Nanobody mutations against a nuclear transport factor 2 family protein

The site on this target posed a problem of mixed chemistry. Its helical part combined leucines, a valine and very small residues with two glutamates, and a neighbouring loop added methionine, tyrosine and lysine. A binder had to cover nonpolar surface while accommodating the charges beside it. The target was a nuclear transport factor 2 family protein from Actinomycetes, possibly a single domain of it. Nothing here was measured, and every structure and effect is a prediction.

Target sequence: MSTSTVPAIQRWHDLVQSPDTEALRDLLDDDVVFRSPAMYAPKHGKDQAETFLWAALQVLAPTLRYHQEWLDGDSAVLLFTADVNGLEVSGVDIVRWNSADRFTEFTVMIRPLKGLESVVGAIGAQLEAVQ

Starting nanobody, 123 residues: QVQLQESGGGLVQAGGSLRLSCTASGRTSSTKLYGWFRQAPGKEREFVATVMARVDITDYADSVKGRFTISRDNAKNTVYLQMNSLKPEDTAVYYCAASLKYPFSIPGRFQYWGQGTQVTVSS

Predicted starting complex, target first:
């Protein structure tokens, strides 16, 4: 567990353990780009990224575990597993941060297909419940 | 069990606007996502835009972002595509689609399709 070596990544791990909307917003750069594993278009800006990442945290964080990290300068790939509706998923968070330790890119990729479908369904339900 | 009927296609000059409509009927309560796709001659059907059925969360292809707007009228079970600043490369048959699942912007994830409406943009 290499949570102490990169401030932005440590703050993300803290969010996974104890989700908090203000902490999430503070971790995201104003111009952050979020890429969903299900939607075609990137989501630009802190407001949109927060909306999707918050919903993803509600679905994934309860069972989310990180296993391995690959770091390269100001970017990383974080390998995770989670269990959603009895279906195990594995995936990666591909992140980049700036000199203020805020995320500028956050891309999520998930396998296998049935697990991805379960995650996407649960996230969709979260988005409907908010507004 | 969902039927979709497009309307509003036609011939328009470059720079012009059109509004496509898609009326959904049948068992629409299970629909999670509505979308517009298009297919130009000799090309594969491509994603244009989607909107979630019960919230105003949208997705757009890069080629149309800022020019096209997808929207819904829940009372009429109708989905719209407002197409502004049209270009000759927007010429295609436009299809309305519906999915019972969230949110995939690819044709293979949509279970119900309309018959299509032709949009032709002349220079």
């Amino acid at each position: 567990m290499s949570t102490s070596t990169v401030p932005a990544i440590q703050r993300w791990h803290d969010l996974v353990q104890s989700p908090d909307t203000e902490a999430l917003r503070d971790l995201l750069d104003d111009d952050v780009v979020f890429r969903s594993p299900a939607m075609y278009a990137p989501k630009h800006g802190k407001d949109q990224a927060e909306t999707f990442l918050w919903a993803a945290l509600q679905v994934l964080a309860p069972t989310l575990r990180y296993h391995q990290e690959w770091l390269d300068g100001d970017s990383a790939v974080l390998l995770f597993t989670a269990d959603v509706n009895g279906l195990e998923v594995s995936g990666v968070d591909i992140v980049r941060w700036n000199s203020a330790d805020r995320f500028t890119e956050f891309t999520v990729m998930i396998r296998p297909l049935k697990g991805l479908e379960s995650v996407v369904g649960a996230i969709g339900a979260q988005l409907e419940a908010v507004q | 069990q969902v039927q979709l009927q497009e309307s509003g296609g036609g011939l328009v000059q470059a720079g012009g606007s059109l509004r496509l409509s898609c009326t959904a009927s049948g068992r629409t309560s299970s629909t999670k996502l509505y979308g517009w796709f298009r297919q130009a001659p000799g090309k594969e059907r491509e994603f244009v835009a989607t909107v979630m059925a019960r919230v105003d969360i949208t997705d757009y292809a890069d080629s149309v972002k800022g020019r096209f707007t997808i929207s819904r009228d829940n009372a009429k079970n109708t989905v719209y595509l407002q197409m502004n600043s049209l270009k000759p490369e927007d010429t295609a048959v436009y299809y309305c689609a519906a999915s019972l699942k969230y949110p995939f912007s690819i044709p293979g994830r949509f279970q119900y399709w309309g018959q299509g409406t032709q949009v032709t943009v002349s220079s």

Residues are numbered sequentially along each chain, not by an antibody scheme. All mutations were in the binder, and each trial was compared with the parent, the best design up to that point. The first parent was the starting nanobody, which had no reliable modelled pose on the target.

Trial 1 made M52F in CDR2 and probably cost affinity. A flexible nonpolar side chain became a rigid ring, but neither version docked convincingly, so no contact could explain the loss.

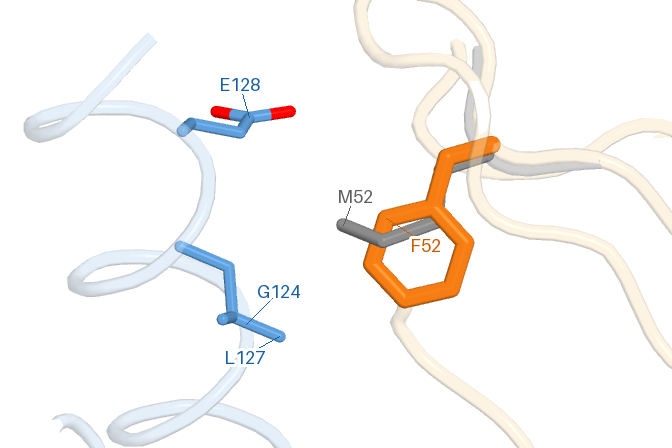
M52F is shown near target G124, L127 and E128, with the old side chain gray, the new one orange and target residues blue. Here and below, any dashes link polar atoms that lie close in one sampled model; the text counts only contacts that most of the models share.

With D59W in CDR2, the binder of trial 2 was predicted to bind worse. A bulky indole replaced a small acid, and the binding mode remained too uncertain to interpret.

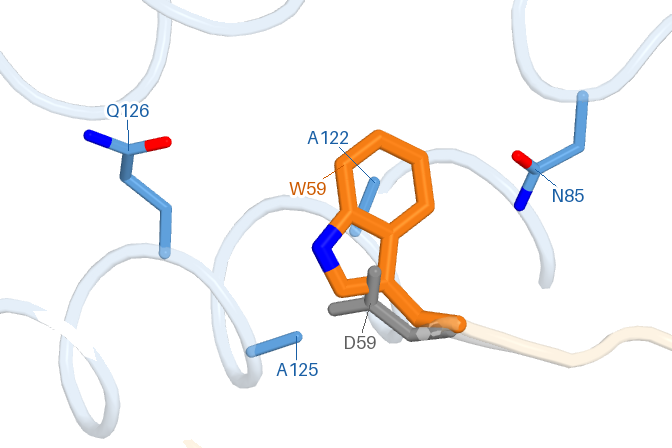
D59W is shown near target N85, A122, A125 and Q126, with the old binder laid onto the new pose.

In trial 3, predicted affinity went down for S105R in CDR3. The long, positive side chain brought no dependable pose, leaving the cause open.

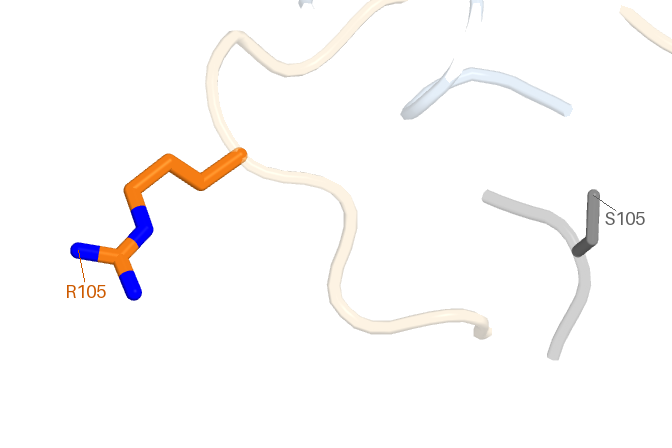
S105R is shown with the old binder laid onto the new pose and no target residue near enough to draw.

Following Y102R in trial 4, also in CDR3, the complex was predicted to be less stable. Trading a ring for a positive charge left the docking unresolved, and the starting nanobody remained the parent.

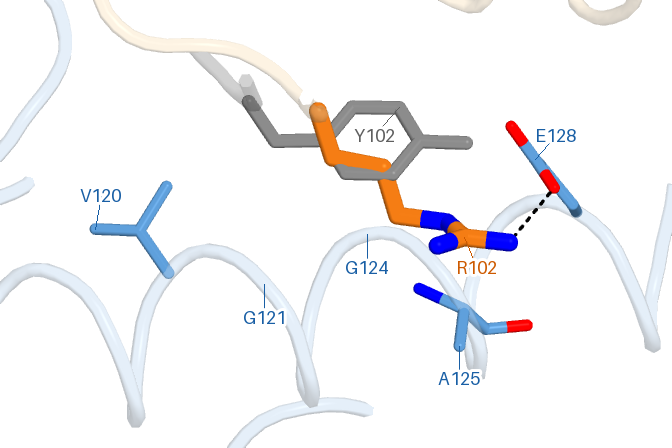
Y102R is shown with target V120, G121, G124, A125 and E128.

Trial 5 tested R109Y in CDR3, and computed binding was far stronger than the parent's. A well-defined pose emerged, in which binder Y109 lay against target E117 and hydrogen bonded to it. Arginine might have seemed the natural partner for a glutamate, but tyrosine plausibly suited it by offering both a flat packing surface and a hydrogen bond donor. R109Y was carried forward.

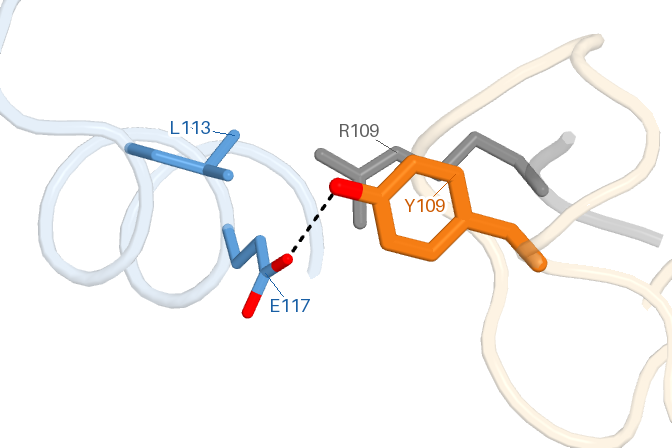
R109Y is shown with target L113 and E117.

Trial 6 altered CDR3 by P103G, and the modelled grip tightened. The proline had rested on target V120, whereas the glycine only grazed V120 and A38. Next door, binder Y102 gained packing on target A125 and a hydrogen bond to E128. Releasing proline's backbone constraint may have let the loop seat that tyrosine better. This variant became the parent.

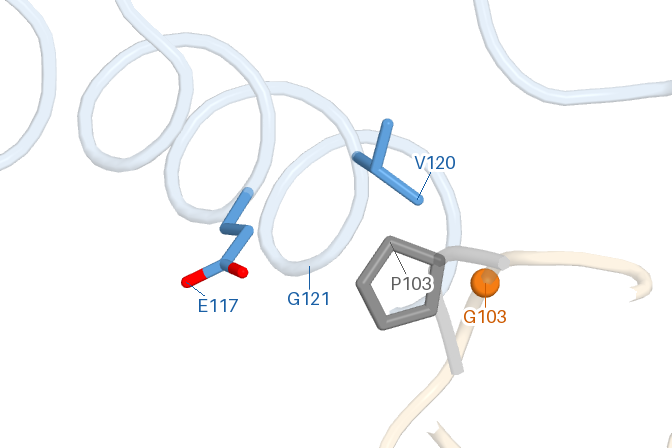
P103G is shown with target E117, V120 and G121.

Trial 7 changed the same position with G103T, a probable gain in affinity. The threonine made only marginal contact with target V120, and the glycine's light touch on A38 was gone. Binder Y102 gave up packing on target G121 and gained it on E128, while binder F104 reached target L113. Position 103 therefore seemed to act through its neighbours, perhaps by shaping the loop, with glycine's flexibility evidently unnecessary. T103 was kept.

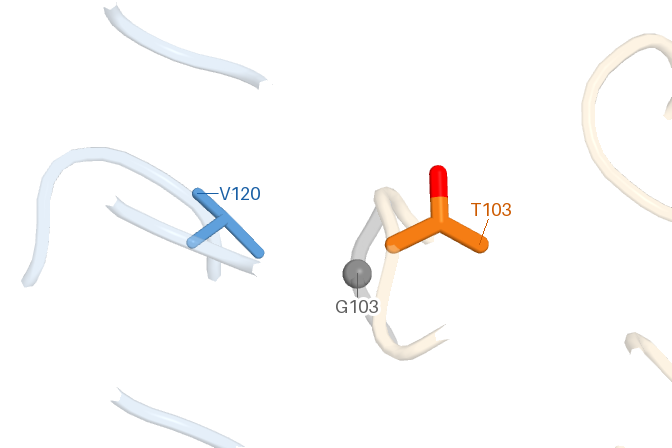
G103T is shown with target V120.

With Y102G, the binder of trial 8 was expected to bind far worse. The tyrosine had covered target G124, A125 and E128 and hydrogen bonded to E128, and without it the model lost its defined pose. Glycine and alanine leave a shallow patch on a helix, which probably needed a large binder side chain to fill it. The parent was retained.

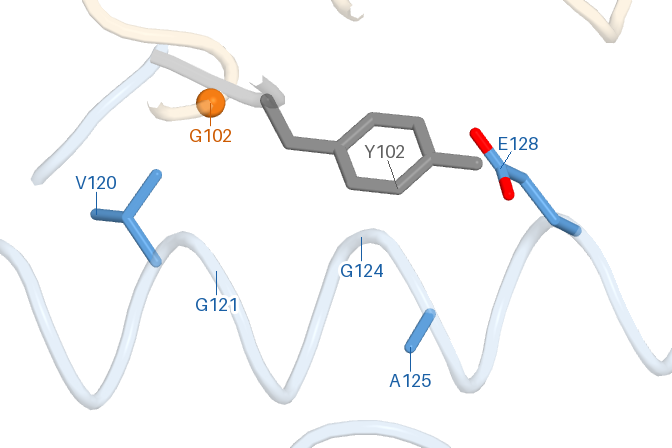
Y102G is shown with target V120, G121, G124, A125 and E128.

Trial 9 returned to M52F, and predicted affinity stayed about the same. The methionine had packed against target G124 and L127, and the phenylalanine did likewise while also reaching M39. Either nonpolar side chain apparently served, and the extra contact brought no clear benefit. The loss in trial 1 thus did not recur in this well-docked background, but the mutation was not adopted here.

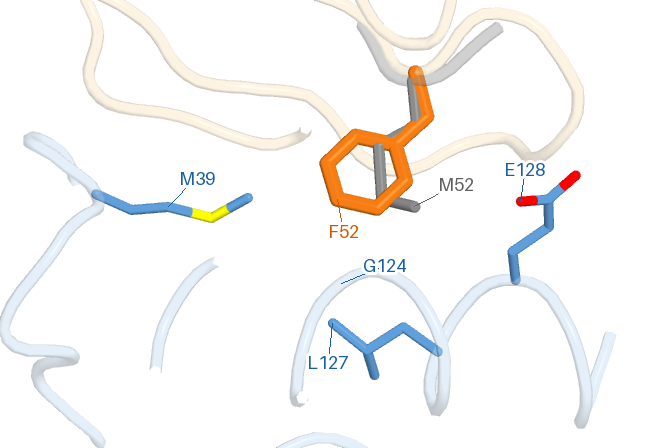
M52F is shown with target M39, G124, L127 and E128.

Following K32D + D56R + F104T in trial 10, the modelled complex was far less stable, and no reliable pose remained. In the parent, K32 in CDR1 had formed a salt bridge with target E128, while D56 in CDR2 had no consistent contact. Binder F104 had nestled among target A38, L113, L116, E117 and V120. Reversing the charge beside E128 and shrinking that hydrophobic anchor were both plausible causes, but the trial could not separate them or clear D56R.

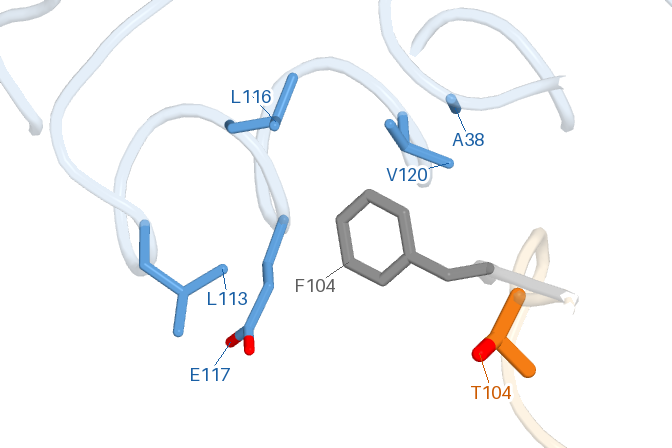
F104T is shown with target A38, L113, L116, E117 and V120, with the variant laid onto the parent's pose.

Trial 11 combined Y102S + T103I + F104Y, and computed binding was far weaker than the parent's. The docking again became uncertain. Serine removed the ring that had covered target G124, A125 and E128, isoleucine added bulk where threonine had just brushed V120, and tyrosine brought a hydroxyl to the largely nonpolar site of binder F104. The loss at 102 echoed trial 8, although no single mutation could be blamed.

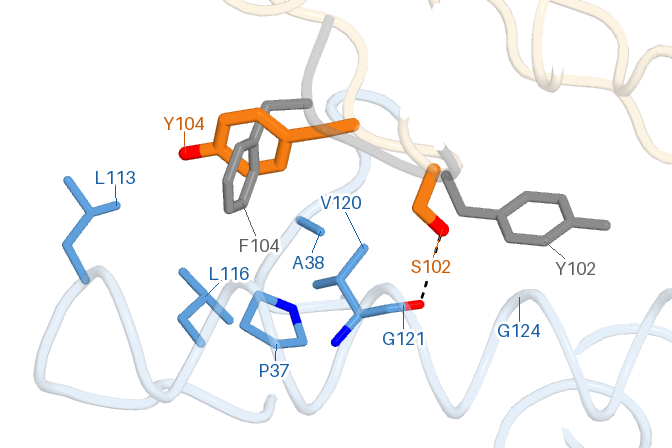
F104Y and Y102S are shown with target P37, A38, L113, L116, V120, G121 and G124.

Trial 12 introduced K32T + V55N + Y102M, and the predicted grip loosened greatly. This time a pose survived. Binder T32 scarcely reached target E128, where lysine had made a salt bridge. In CDR2, N55 kept the valine's contact with target Q131 but not with E128. Binder M102 retained only G124, losing A125 and E128, and binder F104 slipped off target L113. Every mutation withdrew something from E128, suggesting that its surroundings mattered, though the individual costs were unknown.

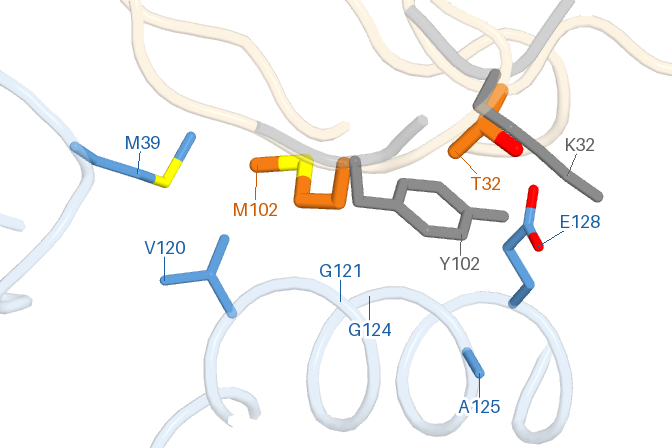
Y102M and K32T are shown with target M39, V120, G121, G124, A125 and E128.

Trial 13 made F104D alone, a probable large loss in affinity. The ring's packing on target A38, L113, L116, E117 and V120 gave way to no settled pose at all. Aspartate was presumably too small and polar for that patch, and would have put a negative charge near E117. This isolated binder position 104 as important, consistent with trials 10 and 11.

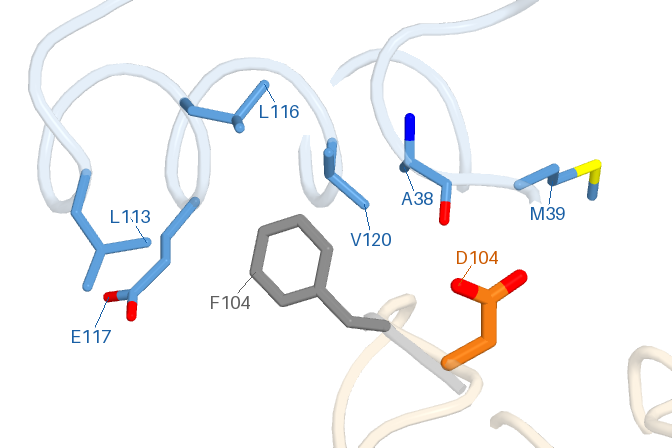
F104D is shown with target A38, M39, L113, L116, E117 and V120, with the variant laid onto the parent's pose.

With Y109D, the binder of trial 14 was predicted to bind far worse. The tyrosine's packing and hydrogen bond with target E117 vanished, and the aspartate found no lasting partner. Repulsion may have contributed, but since arginine had also fared poorly here, the missing phenol ring was the more general explanation. The design from trial 7 remained the parent.

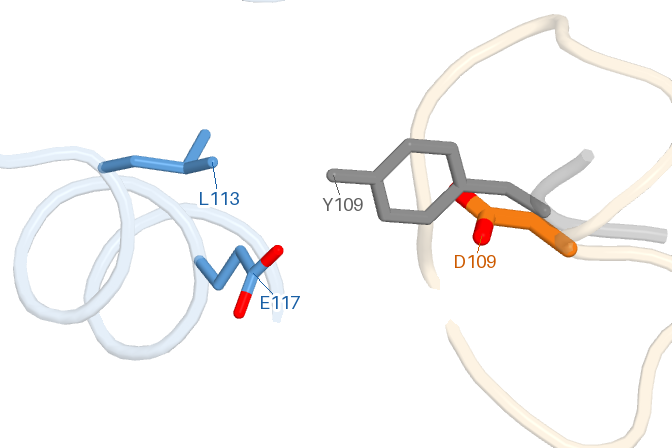
Y109D is shown with target L113 and E117.

In trial 15, predicted affinity went up for M52F + Y102F + S105A. Binder F52 covered target G124 and L127 as methionine had. Binder F102 kept the packing on target G124, A125 and E128 while giving up the hydrogen bond, and neither serine nor alanine at 105 held a steady contact. The contacts did not explain the gain, and no one mutation could be credited, but the hydroxyl at 102 appeared dispensable in this combination. All three were carried forward.

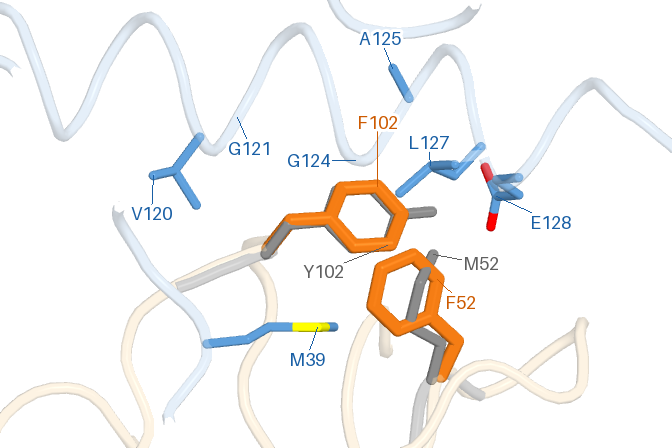
Y102F and M52F are shown with target M39, V120, G121, G124, A125, L127 and E128.

Following T58D in CDR2, the complex of trial 16 was computed to be about equally stable. Both residues made a backbone hydrogen bond with target K43, which probably explained why the side chain mattered little. The new acid formed no salt bridge with that lysine, and T58 stayed.

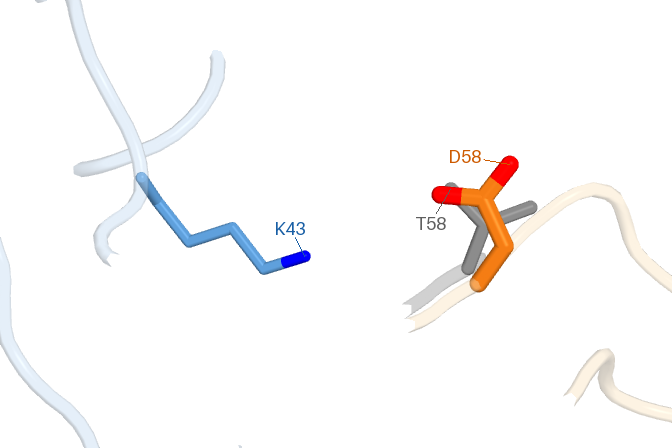
T58D is shown with target K43.

The best design overall came from trial 15. It carried M52F + Y102F + P103T + S105A + R109Y and was predicted to bind far better than the start, with a well-defined interface.

Final sequence: QVQLQESGGGLVQAGGSLRLSCTASGRTSSTKLYGWFRQAPGKEREFVATVFARVDITDYADSVKGRFTISRDNAKNTVYLQMNSLKPEDTAVYYCAASLKFTFAIPGYFQYWGQGTQVTVSS

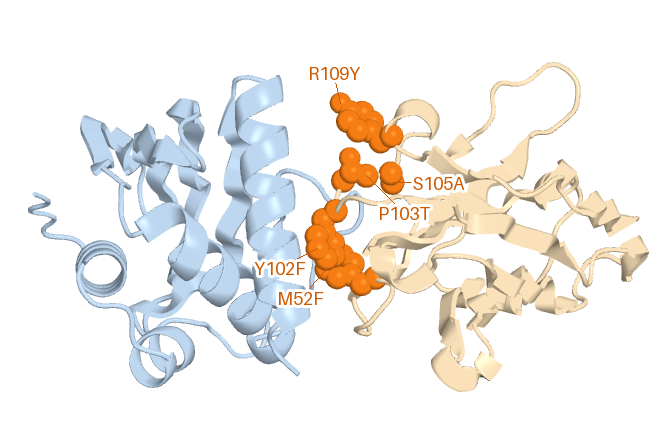
The whole final complex is shown with the target pale blue, the binder pale orange and the side chains that differ from the start as orange spheres.

The predictions favored three aromatic side chains in CDR3: phenylalanine at 104 in the patch around target L113, L116 and V120, tyrosine at 109 against target E117, and phenylalanine or tyrosine at 102 over target G124 and A125. Threonine was preferred to glycine or proline at binder 103, and binder 52 accepted methionine or phenylalanine against target L127.

The final model also paired binder K32 and R54 with target E128 through salt bridges, with binder V55 packed alongside. Binder I57 rested on the target's M39, F52 and L127, binder D59 hydrogen bonded to the backbone of target Y40 and A41, and framework F47 and D62 met Y40. These contacts looked worth preserving, although none was tested alone in a well-docked parent. The predictions argued most clearly against removing the ring at 102, placing aspartate at 104 or 109, and stripping several contacts from target E128 at once.